Scientist: The target is an OmpA-like domain-containing protein from Shewanella: MRILAVILMLMSVKSWANCDSNNDLGGISFDKNSSYFGKAASQVLDAILDPTAPGYLRLEFAINSNEGDEQLRQYNLWLAQRRIDRVREYLGNKGFAAPVVSLIRTAATDTSRNLQLVWCEESDSAPKSLVADR

The starting binder is a nanobody, numbered sequentially along its chain: QVQLVESGGGLVQAGGSLRLSCAASGSISNYFSYGWYRQAPGKQRELVAAITSRGRINYADSVKGRFTLSRDNAKNTVYLQMNSLKPEDTAVYYCNVLLRGQYWGQGTQVTVSS

How does it sit?

Colleague: The structures and outcomes here are computed, so treat them as informed guesses rather than measurements. In CDR1, F32 nestles against target L25, I48, P51 and W119, S33 lies on target A47, and N30 hydrogen-bonds to target T52. In CDR2, the binder's own T52, R54 and R56 gather around target D50. In CDR3, L98 meets target L25, R100 pairs with target E121, and G101 makes a backbone hydrogen bond to target N22. Framework L47 and D61 reach target Q43 and K39.

Scientist: Does R54G improve affinity?

Colleague: Yes, predicted affinity improves, and this becomes the parent. The arginine rested on target D50 and hydrogen-bonded to the backbone of P51, whereas glycine only grazes D50. Lost contacts don't explain a gain, though the loop may settle more easily without arginine.

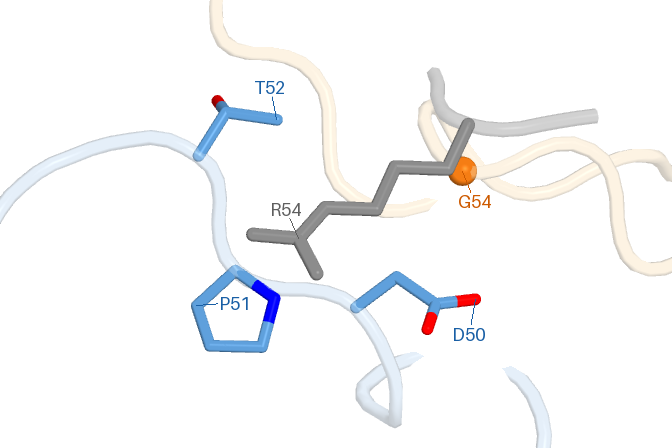
R54G near target D50, P51 and T52, with old side chains gray, new ones orange and target residues blue. Each close-up shows one of several predicted models, with close polar atoms joined by dashes; the text counts only contacts that most of the models share.

Scientist: For the next round, is G54S+L99A enhancing, reducing or neutral?

Colleague: Strongly reducing, by prediction. Serine gains a hydrogen bond to target D50, and CDR3 position 99 just brushes target L25 before and after. The contacts don't account for the drop, and either swap could be responsible.

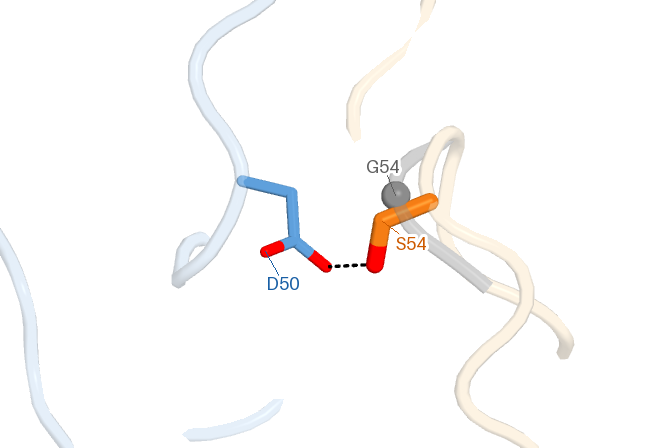
G54S beside target D50.

Scientist: Is F32K+S33N worse than the parent?

Colleague: Yes, it is predicted to be far worse, with no reliable placement on the target. F32 occupied the nonpolar patch of target L25, I48, P51 and W119, where lysine's charge would plausibly be costly. The asparagine facing target A47 may contribute too.

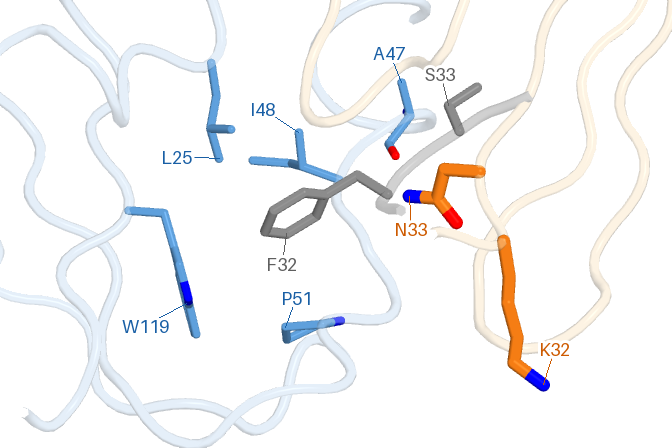
F32K+S33N laid onto the parent's pose, with target L25, A47, I48, P51 and W119.

Scientist: I only have budget for improvements. Does S29A+S33R qualify?

Colleague: It doesn't; predicted binding falls sharply, and the pose becomes uncertain. Binder S29 hardly reached target T52, while S33 sat against A47. I suspect the arginine, but this pair can't establish that.

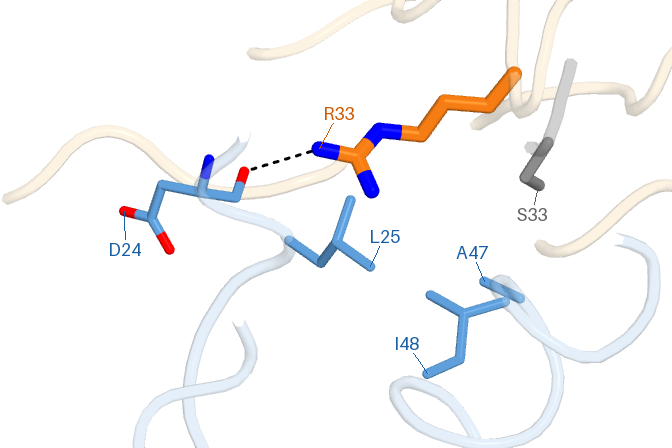
S33R with target D24, L25, A47 and I48.

Scientist: Does F32R+R100N raise affinity?

Colleague: No, predicted affinity drops steeply, and no dependable pose emerges. A charge replaces the ring on the target's nonpolar patch, and asparagine cannot keep R100's salt bridge to target E121. Either change could hurt.

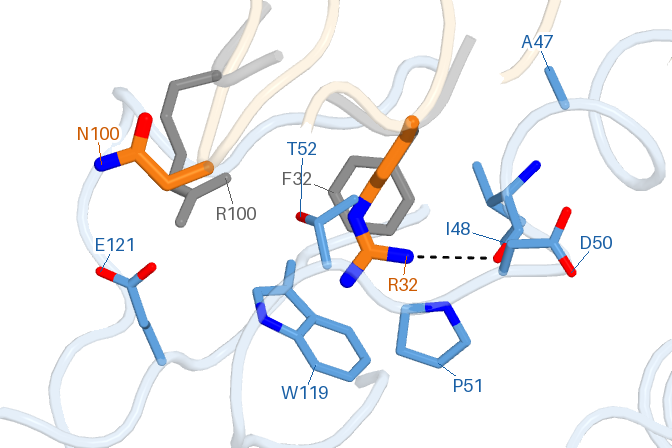
F32R+R100N with target A47, I48, D50, P51, T52, W119 and E121.

Scientist: How would you categorise S33R alone?

Colleague: Strongly affinity-reducing in the prediction, again without a trustworthy pose. So arginine is enough to do the damage without S29A. Serine lay against the helix at target A47, whose methyl group offers nothing to a long, positively charged side chain.

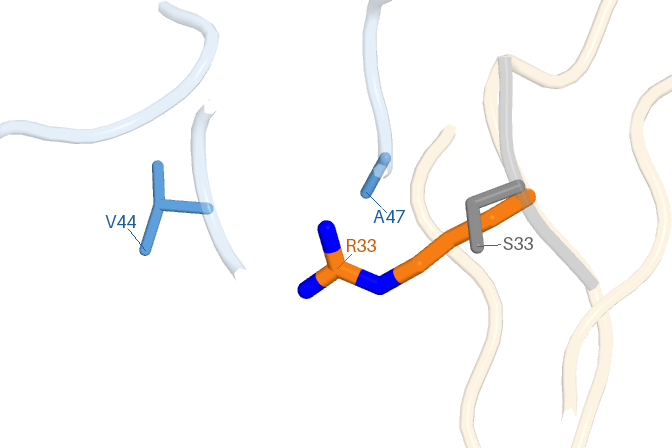
S33R beside target V44 and A47.

Scientist: Does F32Y+L98S bind worse than the parent?

Colleague: Yes, much worse as modelled, and its position is unresolved. Both original residues leaned on target L25. Tyrosine adds a hydroxyl and serine removes a greasy side chain, so together they probably make this contact too polar.

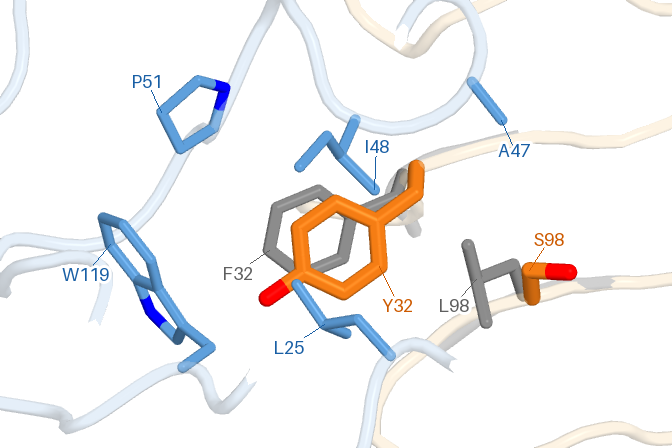
F32Y+L98S laid onto the parent's pose, with target L25, A47, I48, P51 and W119.

Scientist: Does S33G+R100W earn a place in the budget?

Colleague: It doesn't; expected binding goes far down, with no convincing pose. Glycine removes the side chain that met target A47. Tryptophan replaces an arginine that lay along target N23 and paired with E121, and it has no charge to offer that glutamate. The two effects can't be separated.

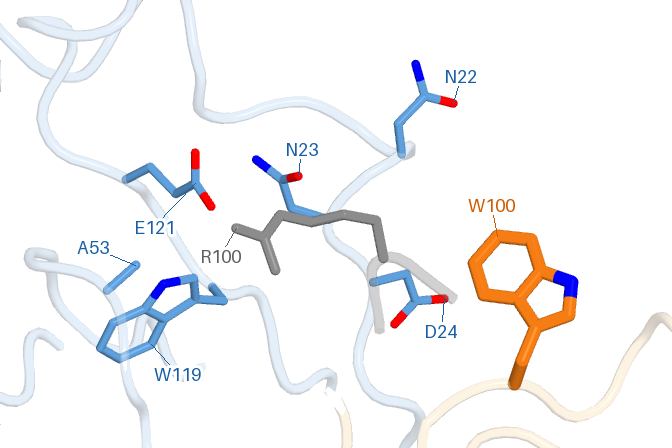
R100W laid onto the parent's pose, with target N22, N23, D24, A53, W119 and E121.

Scientist: Can you tell me whether S29T+R56P improves affinity?

Colleague: No, computed affinity drops heavily, and the docking is uncertain. Binder S29 was peripheral, but R56 lay across target L49 and formed a salt bridge with D50. Proline loses that reach and charge and constrains the backbone, making it the likelier cause.

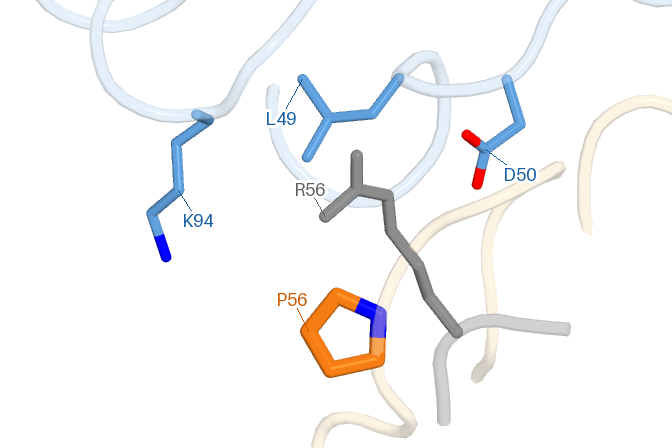
R56P laid onto the parent's pose, with target L49, D50 and K94.

Scientist: Which category does R56L+L98F fall into?

Colleague: Affinity-reducing, by a large predicted margin, with no settled pose. Leucine at 56 could in principle still touch target L49, but cannot pair with D50. Phenylalanine at 98 stays nonpolar, yet might crowd target L25.

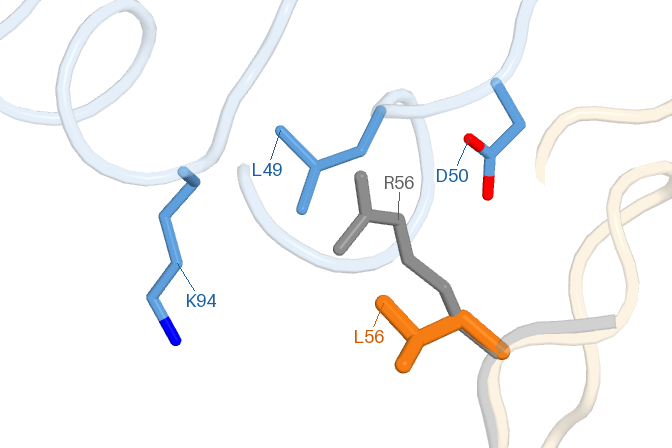
R56L laid onto the parent's pose, with target L49, D50 and K94.

Scientist: Is F32M+G54N a weaker binder than the parent?

Colleague: Yes, far weaker by prediction, and it can't be placed with confidence. Methionine is nonpolar but lacks the flat ring that met target P51 and W119. Asparagine also adds a polar group near target D50, so the ring's role remains an inference.

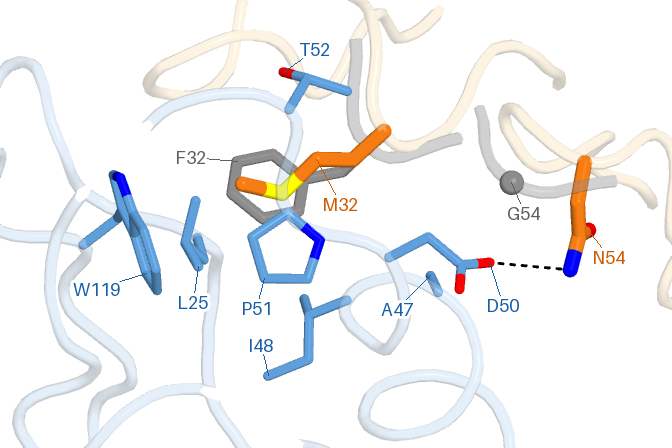
F32M+G54N with target L25, A47, I48, D50, P51, T52 and W119.

Scientist: Is S53T+G54R worth funding?

Colleague: It isn't; modelled binding goes well down. In the parent, CDR2's S53 hydrogen-bonds to the backbone of target D50. Threonine gives that up and rests on target T52, while arginine returns to D50. That fits the earlier preference for glycine over arginine, though threonine may share the blame.

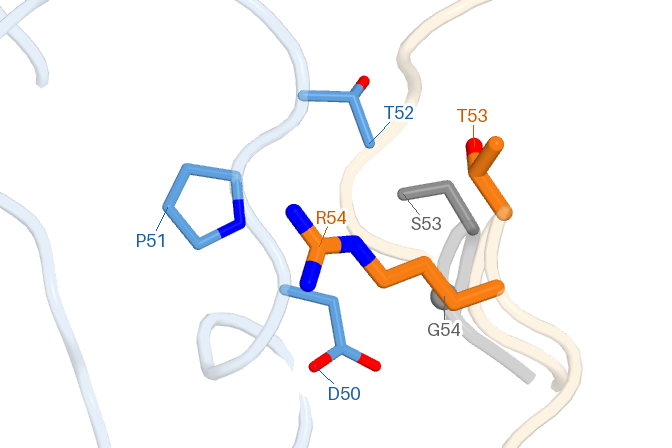
S53T+G54R with target D50, P51 and T52.

Scientist: Does affinity improve with N30L+F32W?

Colleague: No, predicted affinity is about steady, so the parent stays. Tryptophan keeps the phenylalanine's partners and extends to target D50 and T52. Leucine loses N30's hydrogen bond to target T52, and the salt bridge from binder D61 to target K39 disappears. Gains and losses may cancel, but the patch appears to accept a larger aromatic ring.

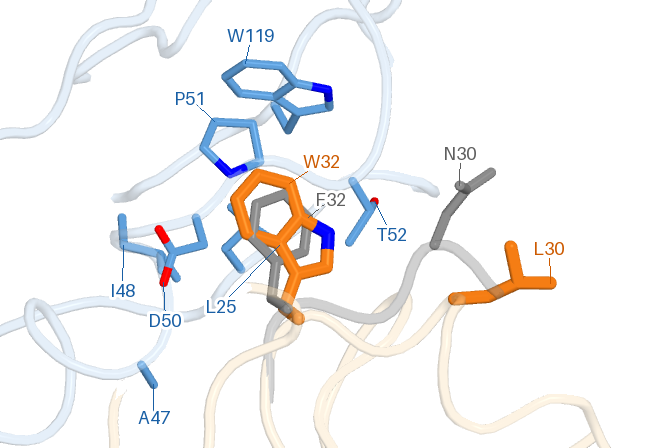
N30L+F32W with target L25, A47, I48, D50, P51, T52 and W119.

Scientist: Classify the binder swap T52Y.

Colleague: Markedly affinity-reducing, as computed. Threonine sat against target D50 and hydrogen-bonded to it, whereas tyrosine lies on target D46 and A47. Binder R56 gains a hydrogen bond to the backbone of D46 but leaves target L49, and binder S33 comes off A47. The bulky ring seems to unseat its neighbours.

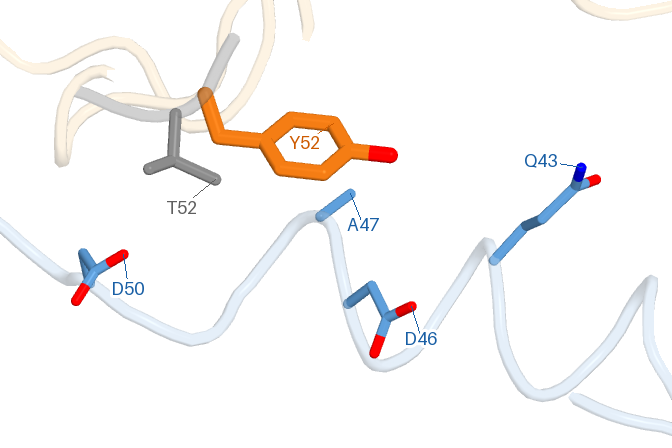
Binder T52Y with target Q43, D46, A47 and D50.

Scientist: Is N30T+S53N worse than the parent?

Colleague: No, it is predicted to be roughly equivalent, and isn't kept. Position 30 trades its hydrogen bond to target T52 for simple contact, and position 53 loses its bond to target D50's backbone. Binder F32 now reaches target T52 and R100 hydrogen-bonds to target N23, perhaps compensating. Neither lost bond looks indispensable.

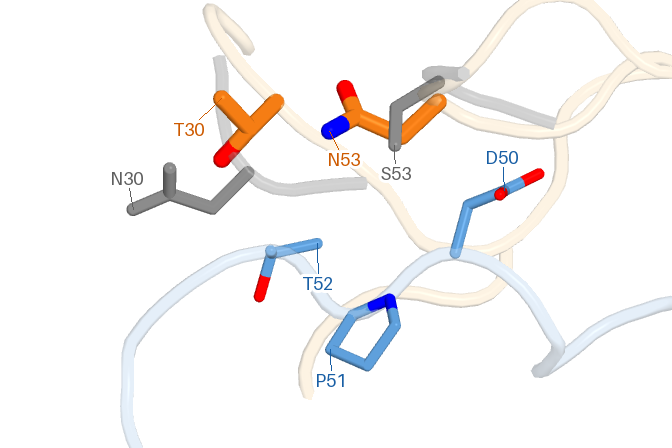
N30T+S53N with target D50, P51 and T52.

Scientist: Does R56S+R100H make the budget?

Colleague: It doesn't; predicted binding plunges, leaving no credible pose. The arginines paired with target D50 and E121. Serine is short and neutral, and histidine is mostly uncharged, so probably neither can replace a salt bridge. Which loss matters more is unclear.

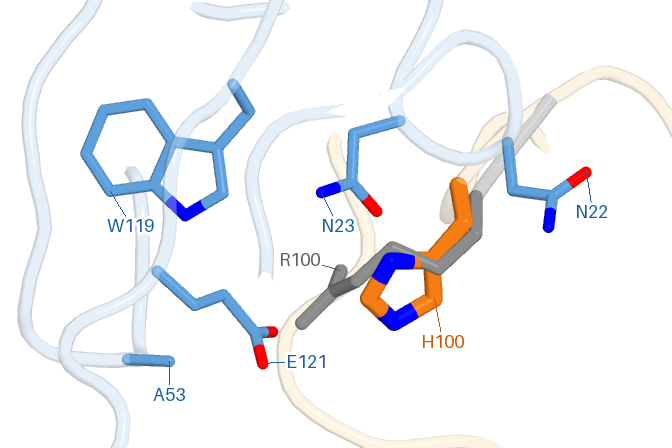
R100H laid onto the parent's pose, with target N22, N23, A53, W119 and E121.

Scientist: Does Y31F+S33Q improve affinity?

Colleague: Yes, predicted affinity improves, and both swaps enter the parent. Binder Y31 only skimmed target T52, and phenylalanine makes no consistent target contact. Glutamine lies on target A47, as serine did. Being neutral and shorter than arginine, it may fit that helix better, but the contacts don't reveal which swap helps.

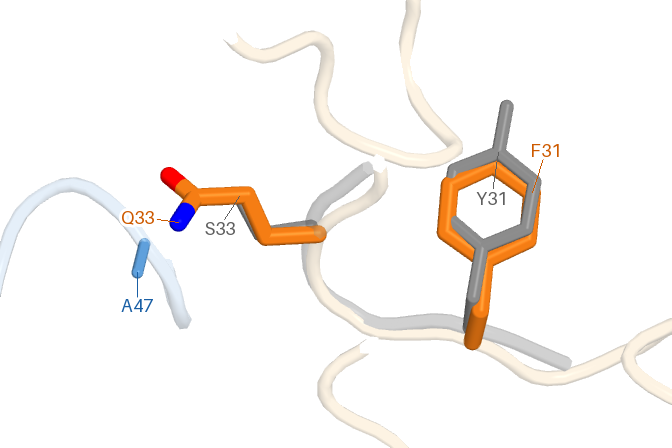
Y31F+S33Q with target A47.

Scientist: And S53G+G54L: enhancing, reducing or neutral?

Colleague: Affinity-enhancing in the prediction, so both are carried forward. Glycine at 53 gives up the hydrogen bond to target D50's backbone, while leucine at 54 now rests on target D50 and T52. Position 54 therefore needn't be tiny. A flexible neighbour may let leucine settle there, though the swaps were only assessed together.

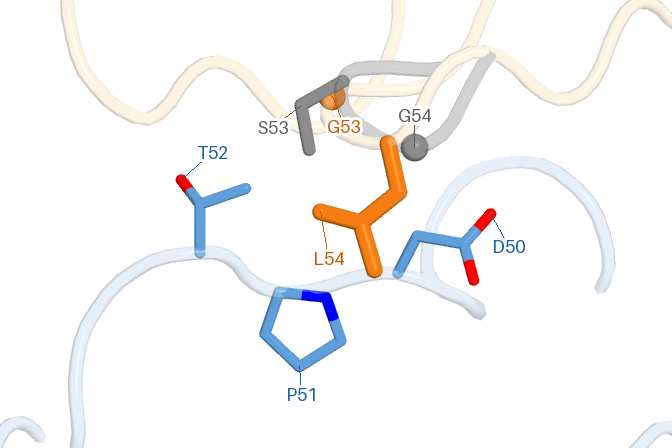
S53G+G54L with target D50, P51 and T52.

Scientist: Which design comes out best overall?

Colleague: The one carrying Y31F+S33Q+S53G+R54L relative to the start: QVQLVESGGGLVQAGGSLRLSCAASGSISNFFQYGWYRQAPGKQRELVAAITGLGRINYADSVKGRFTLSRDNAKNTVYLQMNSLKPEDTAVYYCNVLLRGQYWGQGTQVTVSS

It is predicted to bind far better than the starting design, with a confidently modelled interface.

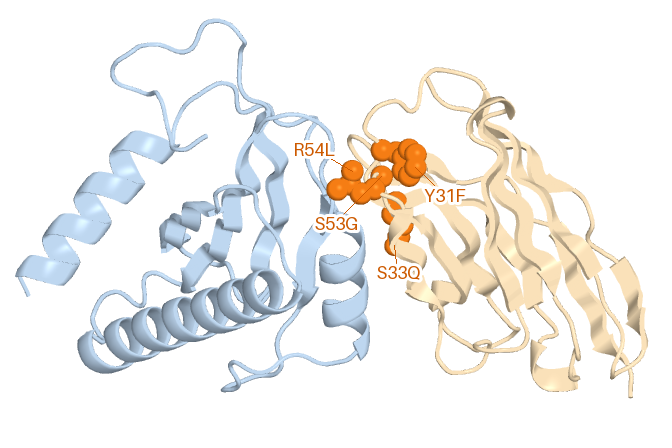
The final complex, with the target pale blue, the binder pale orange and side chains that differ from the start as orange spheres.

Scientist: So what does this target want from a binder?

Colleague: The predictions favor an aromatic ring at binder position 32, phenylalanine or possibly tryptophan, on target L25, I48, P51 and W119, with L98 alongside. Around target D50 they favor a small hydrogen-bonding threonine at binder 52, arginine at 56, and glycine followed by leucine at 53 and 54. Facing target A47, they favor neutral Q33, accompanied by F31. Framework L47 and D61 hold the edge at target Q43 and K39, while binder N30 seems more negotiable.

The clearest things to avoid are arginine at binder 33 and tyrosine at binder 52, each strongly unfavorable alone in the predictions. Paired swaps also argue against charged or more polar residues at 32 and 98, and against removing R56. Replacing R100 always fared badly too, but never came alone, and its salt bridge to target E121 isn't among the final design's contacts, so that advice is less certain.